Scientist: The target is the ferredoxin subunit of a non-heme iron oxygenase from Chloroflexota: MTFVSVASVHNVPAGSAVQVVVNGQQIGLFNCAGTIYATDNICTHAYAELHEGTIDADDCSIECPLHGARFDLATGRALSLPAIMPVQIYAVRIEGDDIQVAL

The starting nanobody, numbered sequentially along its chain, is: EVQLVESGGGLVQAGGSLRLSCAASGSIFSENNNRWYRQAPGKQRELVASIMIGGETGYVDSVKGRFTISRDNAENTLYLQMNSLKPEDTAVYYCWDWDYFGNRRNYWGQGTQVTVSS

Predicted structure:
């Protein structure tokens, strides 16, 4: 498991999400109330980019923009239909302003 | 132990077709999400197509209308039908398997070379 620098915290303010591409893999970075989570950016129900969806700050979930499937950002678990398969999550480390993801 | 073995690559002229196969052992594709990726020389690996546990498919724009991803659940095999091939499709193609309900991890095949000549 190797941490790779992927973004600056300044590019992912609270409540926002971005996609980064690491080794060809699309990874979503999600800032929920100051905590940055990393997941596979592809919804497990349909081909949609999760970073374009809506973060719910109350439970730190992400809602897929296409069919509204929701996922827990901390665990990747599907929280609502139509998704049943979790998204893959990645460990995140912050060093200064540097966001790093374990691959 | 999960193994993914791609086949069906080769040399083809522009405008031609190839069908890639990915046979799996130790993982059941009908219970998983699967993808095809490709990596051209000197480029980063990129997503090509996806198929979800429920059968929903998706494609990157550069291959829409030309490539079709599918699964044969009885043979536990993932396919990529590639039509109207272009030189820019030249790459090593990789099978990918998200086996959450089984082994709780993703898996990669070793890849199969596709070369499209003009």
């Amino acid at each position: 498991m190797t941490f790779v620098s992927v973004a600056s915290v300044h590019n992912v303010p609270a409540g926002s999400a971005v996609q980064v591409v690491v080794n060809g893999q699309q990874i979503g970075l999600f800032n929920c109330a100051g905590t940055i989570y990393a997941t596979d950016n592809i919804c497990t129900h349909a081909y949609a980019e999760l970073h374009e969806g809506t973060i719910d700050a109350d439970d730190c979930s992400i809602e897929c923009p296409l069919h509204g499937a929701r996922f827990d950002l901390a665990t990747g678990r599907a929280l609502s239909l139509p998704a049943i398969m979790p998204v893959q999550i990645y460990a995140v480390r912050i060093e200064g302003d540097d966001i790093q993801v374990a691959l | 132990e999960v193994q993914l073995v791609e086949s069906g690559g080769g040399l083809v002229q522009a405008g031609g077709s190839l069908r890639l196969s990915c046979a799996a052992s130790g993982s059941i594709f009908s219970e998983n999400n699967n993808r095809w990726y490709r990596q051209a020389p000197g480029k980063q690996r990129e997503l090509v197509a996806s198929i979800m546990i429920g059968g929903e498919t998706g494609y990157v724009d550069s291959v829409k209308g030309r490539f079709t991803i599918s699964r044969d659940n009885a043979e536990n095999t993932l396919y990529l039908q590639m039509n109207s091939l272009k030189p820019e499709d030249t790459a090593v193609y990789y099978c990918w398997d998200w086996d959450y309900f089984g082994n709780r991890r993703n898996y990669w095949g070793q890849g199969t070379q596709v070369t499209v000549s003009s």

Colleague: All structures and binding outcomes here come from computation, and none is a measurement.

Scientist: With the starting design as the reference, what do N33→L in CDR1 and Y100→L in CDR3 do?

Colleague: They are expected to reduce affinity sharply. In the reference, N33 hydrogen-bonds to the backbone of the target's T44 and rests against its M85, while Y100 lies on its P86. Leucine's side chain cannot make that bond, but the variant has no reliable bound structure, and either mutation could be responsible.

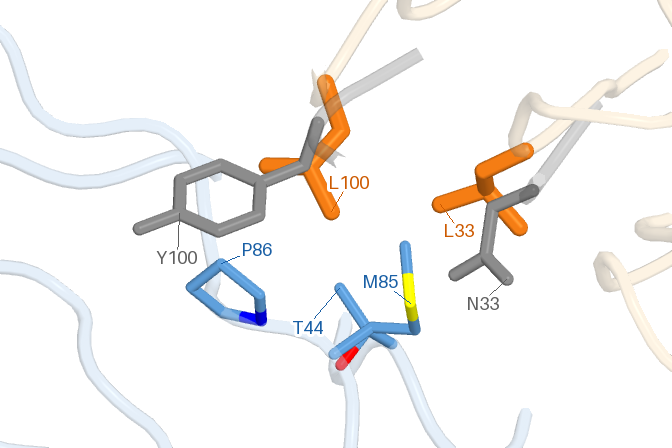
N33→L and Y100→L near target T44, M85 and P86, with old side chains gray, new ones orange and target residues blue. The close-ups each come from a single predicted structure, whose polar contacts are dashed; some don't hold up in repeat predictions, and the text doesn't count them.

Scientist: And Y59→F in CDR2 with Y100→V?

Colleague: That pair is predicted to be strongly deleterious. Y59 only grazes the target's Y47, so losing the ring against the target's P86 seems the likelier cause, though the variant's placement is too uncertain to tell.

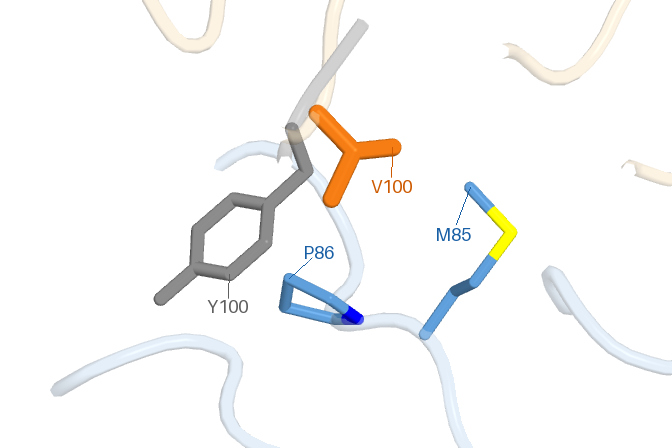
Y100→V beside target M85 and P86.

Scientist: What about Y100→V alone?

Colleague: It is expected to reduce affinity greatly, so this mutation suffices without Y59→F. No dependable complex emerges. Short, branched valine may neither cover the target's P86 as tyrosine does nor suit the loop's shape.

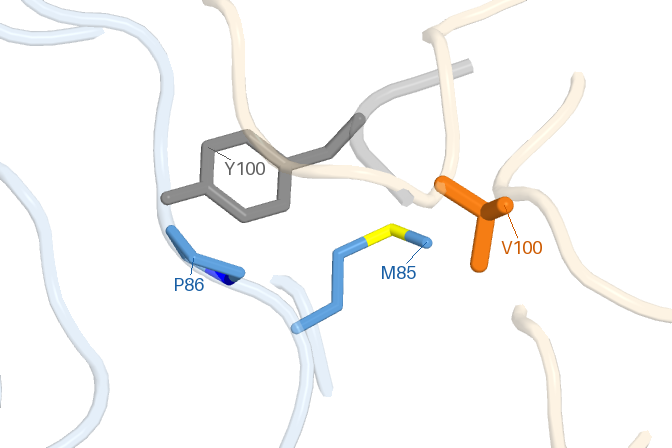
Y100→V laid onto the reference pose, near target M85 and P86.

Scientist: How do R35→S in CDR1 and F101→L in CDR3 fare?

Colleague: The combination is predicted to be highly deleterious. R35 forms a salt bridge with the target's D40 and leans on its I42, and F101 touches its M85. Serine lacks arginine's charge and reach, but with two mutations and no settled binding mode, the blame cannot be divided.

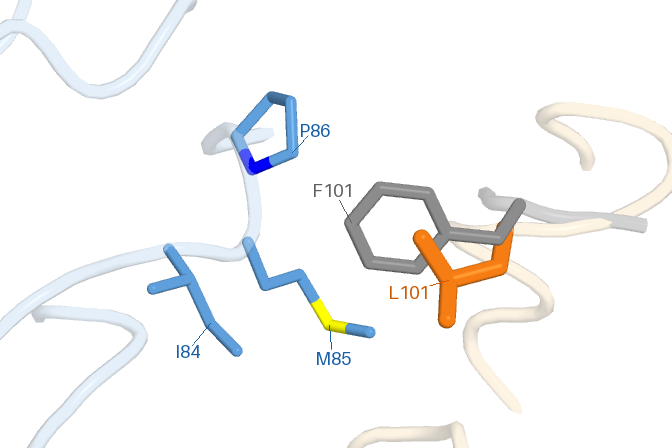
F101→L laid onto the reference pose, near target I84, M85 and P86.

Scientist: Suppose S50→N in CDR2 comes with Y100→F.

Colleague: Affinity is expected to fall steeply. S50 only brushes the target's Y47, and phenylalanine keeps the ring that meets its P86. Still, the variant finds no convincing position, and the old contacts don't explain why.

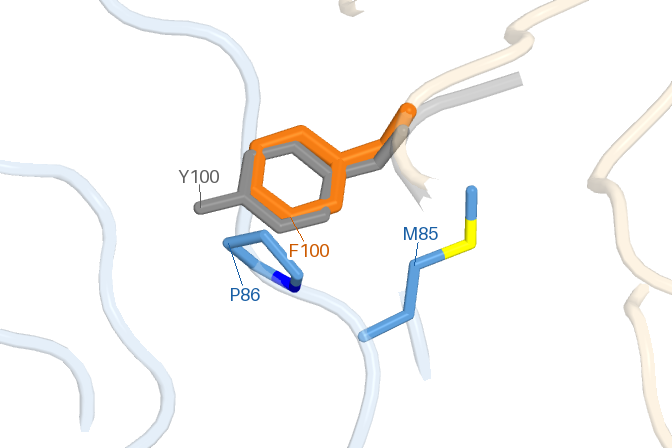
Y100→F beside target M85 and P86.

Scientist: What happens with N33→G by itself?

Colleague: This is predicted to be severely deleterious, leaving the bound arrangement uncertain. Glycine removes the side chain that bonds to the target's T44 backbone and touches its M85, which suggests that asparagine helps anchor CDR1.

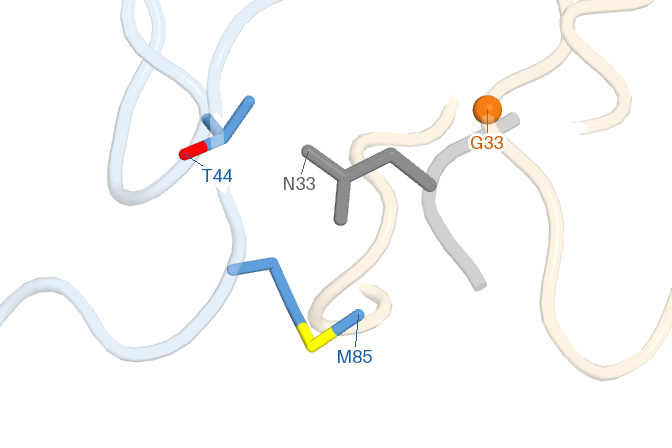
N33→G near target T44 and M85.

Scientist: And S50→F with M52→L, both in CDR2?

Colleague: Together they are expected to reduce affinity substantially. M52 lies along the target's T44, H45 and A46. Leucine might cover that stretch poorly, or a ring at 50 might crowd the target's Y47. There is no trustworthy complex to decide between these ideas.

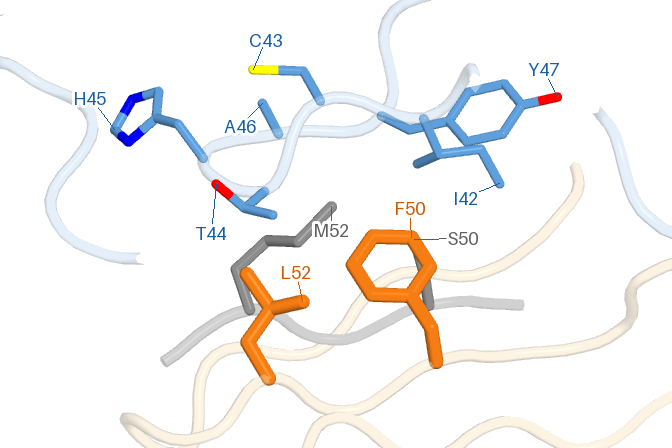
S50→F and M52→L along target residues I42 to Y47.

Scientist: What does R35→K do alongside S50→Y?

Colleague: The pair is predicted to be very deleterious, with no clear binding mode. Lysine keeps the charge but lacks arginine's forked tip for pairing with the target's D40. The bulky tyrosine near the target's Y47 could equally be the cause.

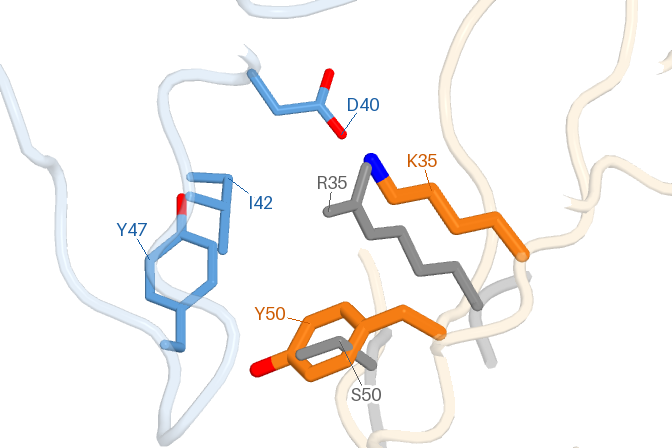
R35→K and S50→Y near target D40, I42 and Y47.

Scientist: And S50→Y paired with Y100→E?

Colleague: That variant is expected to reduce affinity drastically and cannot be placed reliably. It puts bulk beside the target's Y47 and a charge where a ring met its nonpolar P86. Either could be costly.

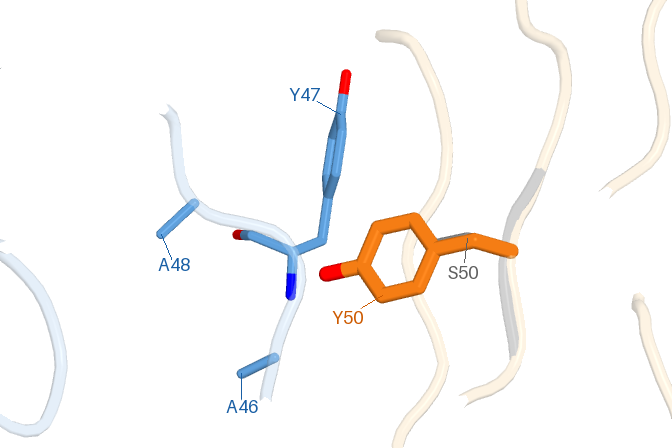
S50→Y laid onto the reference pose, near target A46, Y47 and A48.

Scientist: How about R35→I with W98→Q in CDR3?

Colleague: They are predicted to be strongly deleterious. W98 sits against the target's M85 and Q88 and hydrogen-bonds to its P86 backbone. Glutamine offers far less surface, and isoleucine cannot pair with the target's D40. With the complex unresolved, each loss is only a suspect.

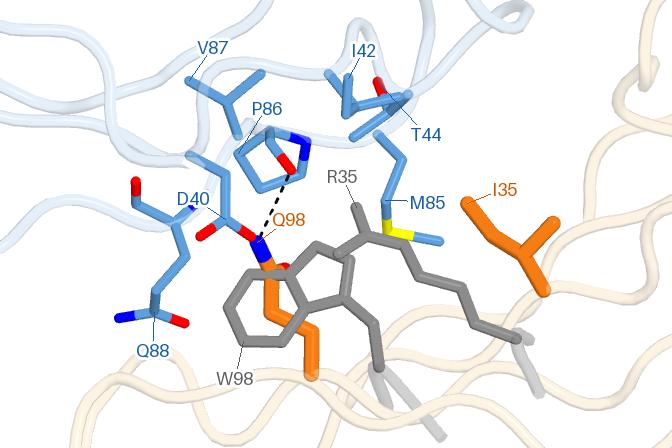
R35→I and W98→Q near target D40, I42, M85, P86 and Q88.

Scientist: What of S50→D with Y100→L?

Colleague: These are expected to reduce affinity by a wide margin, and no credible bound structure results. Aspartate may be unwelcome near the target's I42 and Y47, while leucine replaces the ring on its P86. Neither effect is isolated.

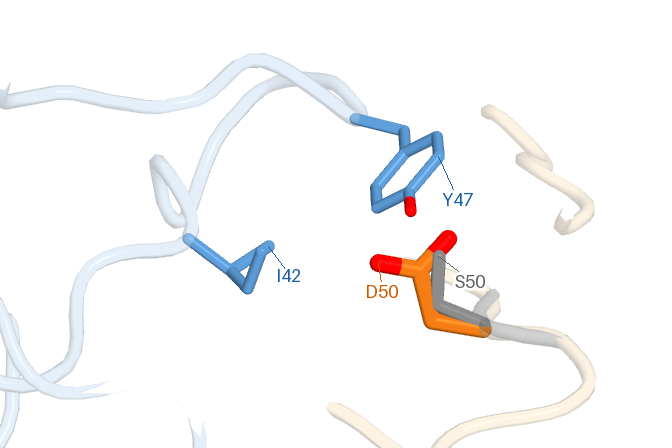
S50→D laid onto the reference pose, near target I42 and Y47.

Scientist: And S50→I with M52→F?

Colleague: This pair is predicted to be beneficial and becomes the reference. I50 packs against the target's Y47, which serine hardly reached, and F52 covers its T44, H45 and A46 while also reaching Y47. Fuller nonpolar coverage of this loop probably helps, though the mutations share the credit.

Elsewhere, W98 trades its backbone bond for packing on the target's P86 and V87, and N106 gains a hydrogen bond to its Q25. Both N33 and F101 lose touch with the target's M85.

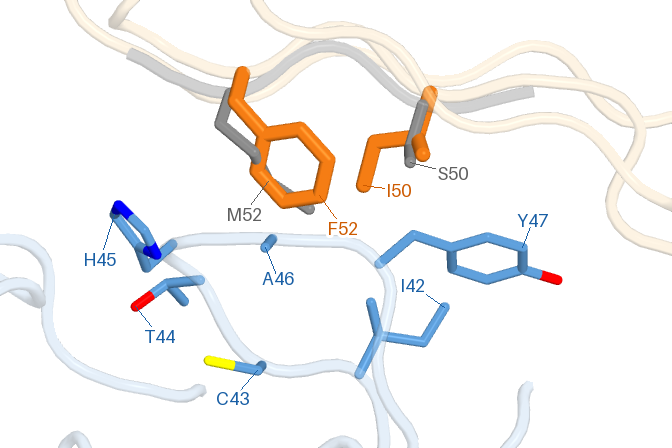
S50→I and M52→F along target residues I42 to Y47.

Scientist: From there, what do N33→M and I50→L do?

Colleague: They are expected to reduce affinity. M33 touches the target's T44 but loses the hydrogen bond, while L50 reaches its I42 as well as Y47. W98 swaps packing on the target's P86 for the backbone bond, and F101 regains the target's M85 as I53 loses it. The missing bond at 33 is a plausible cause, but not a proven one.

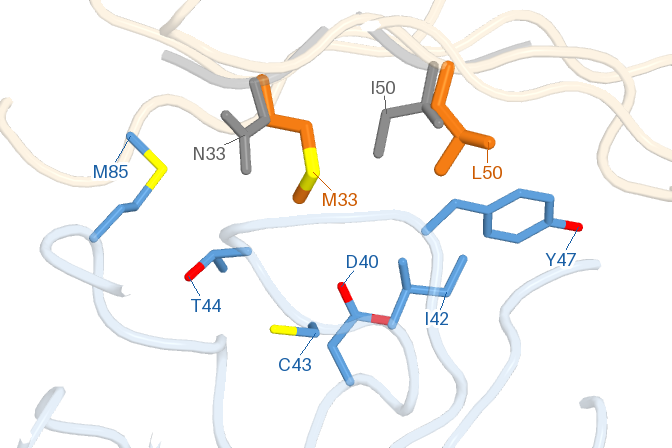
N33→M and I50→L near target I42, T44, Y47 and M85.

Scientist: And R35→S with N106→R in CDR3?

Colleague: The variant is predicted to be highly deleterious and has no dependable placement. Serine gives up the salt bridge to the target's D40, and the longer arginine may disrupt N106's hydrogen bonds to its Q25 and Q88.

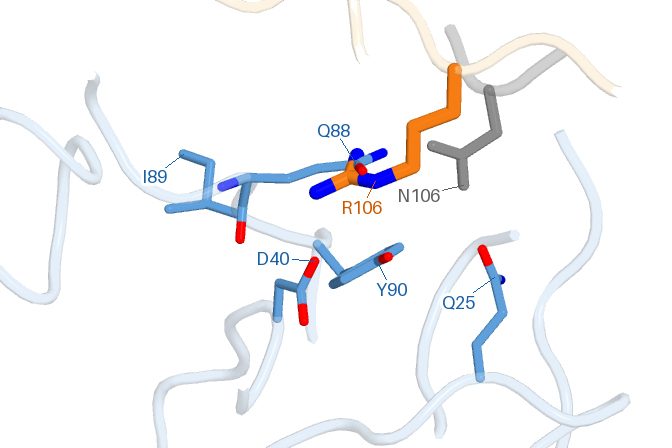
N106→R laid onto the reference pose, near target Q25, D40, Q88 and Y90.

Scientist: What about Y100→G alone?

Colleague: It is expected to enhance affinity, and the reference now carries it. Glycine only skims the target's M85 and P86, but other residues make new contacts. N33 returns to the target's M85, W98 regains the bond to its P86 backbone, and F101 reaches its I84, although N106 loses the bond to its Q25. Glycine's backbone freedom may let CDR3 settle in a way that valine would not allow.

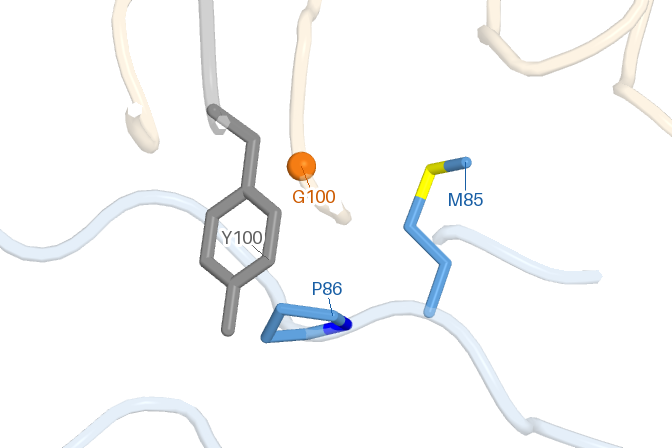
Y100→G beside target M85 and P86.

Scientist: How does I28→T in CDR1 with I50→M compare?

Colleague: It is predicted to be beneficial, so both mutations enter the reference. Neither residue at 28 contacts the target steadily. M50 packs on the target's I42 and Y47, as I50 does by this stage. F52 also gains the target's I42, while the binder's L47 leaves target Y47 and W98 leaves target V87. Flexible methionine may help F52 fit, but a contribution from T28 cannot be excluded.

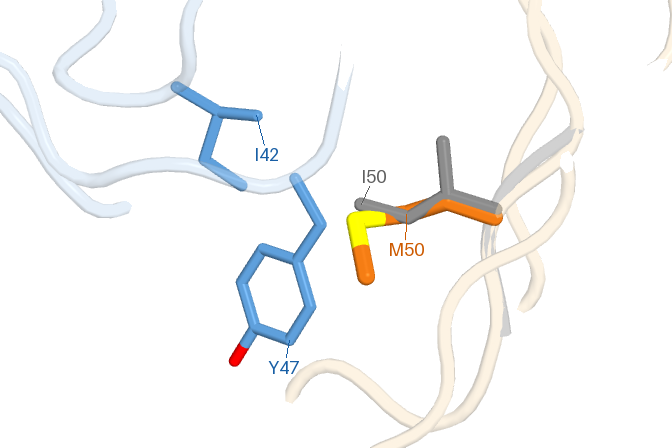
I50→M beside target I42 and Y47.

Scientist: And G100→S?

Colleague: That is expected to reduce affinity greatly. Serine packs on the target's M85 and P86 more than glycine does, so added contact doesn't explain the result. Perhaps the loop now adopts a shape that only glycine takes easily.

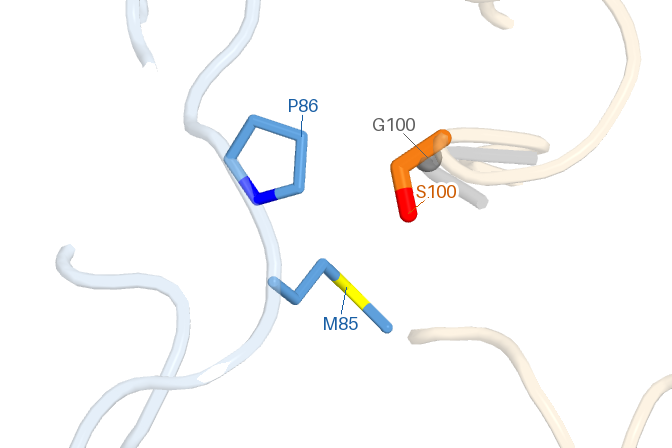
G100→S beside target M85 and P86.

Scientist: What does E56→Y in CDR2 do?

Colleague: It is predicted to be roughly neutral, and the reference keeps E56. Tyrosine rests on the target's H45 and A46, which glutamate now scarcely touches. Extra packing here seems to offer little.

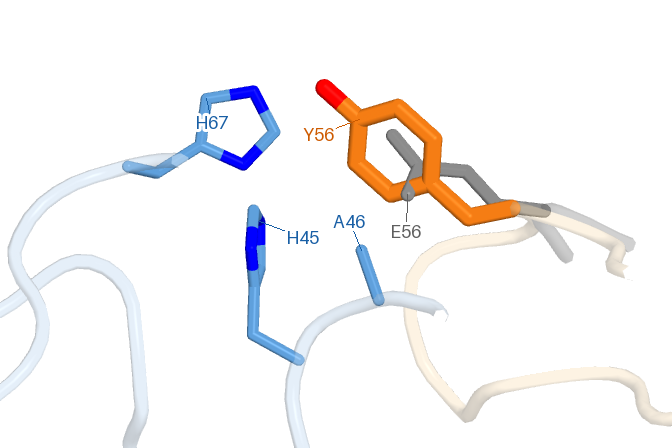
E56→Y near target H45, A46 and H67.

Scientist: And M50→S with F52→I?

Colleague: These are predicted to be severely deleterious. S50 loses the target's I42 and only brushes its Y47, while I52 keeps just H45 from the target loop that F52 spans. The binder's L47 regains target Y47 and N106 bonds to target Q25 again, but apparently neither makes up for the lost coverage.

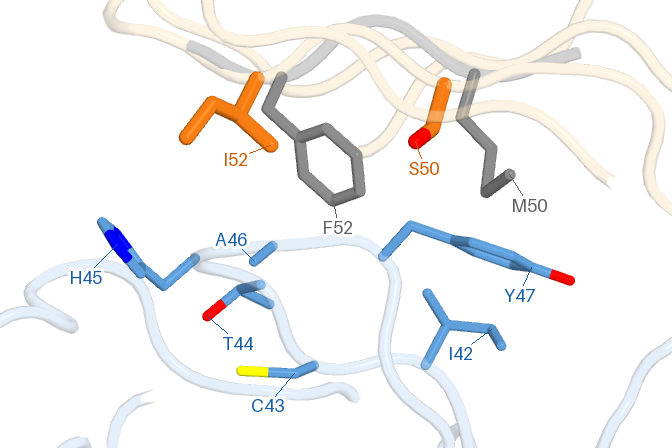
M50→S and F52→I along target residues I42 to Y47.

Scientist: Which design comes out best overall?

Colleague: The one carrying I28→T, S50→M, M52→F and Y100→G. It is expected to enhance affinity greatly over the start, and its interface is modelled with confidence. Its sequence is: EVQLVESGGGLVQAGGSLRLSCAASGSTFSENNNRWYRQAPGKQRELVAMIFIGGETGYVDSVKGRFTISRDNAENTLYLQMNSLKPEDTAVYYCWDWDGFGNRRNYWGQGTQVTVSS

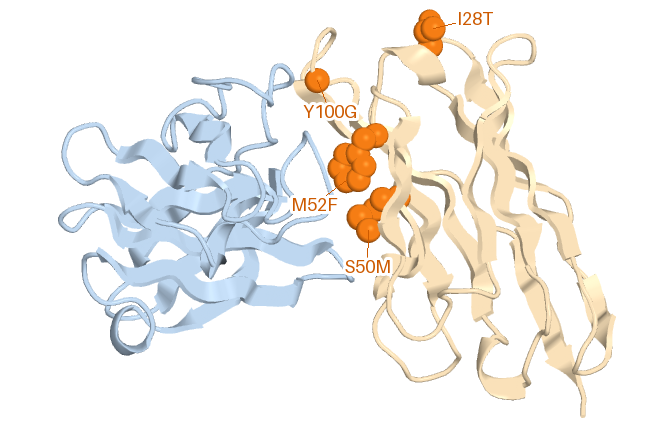
The final complex, with the target pale blue, the binder pale orange and side chains that differ from the start as orange spheres.

Scientist: So what does this target want from a binder?

Colleague: The predictions favor broad nonpolar coverage of the target's loop from I42 to Y47, with flexible methionine at binder position 50 and phenylalanine at 52. Beside these, they favor keeping N33 to hydrogen-bond with the target's T44 backbone and R35 to pair with its D40, although R35 is never mutated alone.

Around the target's I84 to Q88, the favored design uses the aromatic W98 and F101, supported by I53, with glycine at 100. At the edges, R104 bonds to the target's T75 backbone and touches its P86, N106 bonds to its Q88, and framework W108 rests on its Q25.

The predictions argue against glycine at 33, valine or serine at 100, and shrinking 50 and 52 together. Variants with an aromatic ring or a polar substitution at 50 also fare poorly, though always alongside another mutation. Added contact alone, as at 56, brings no expected gain in affinity.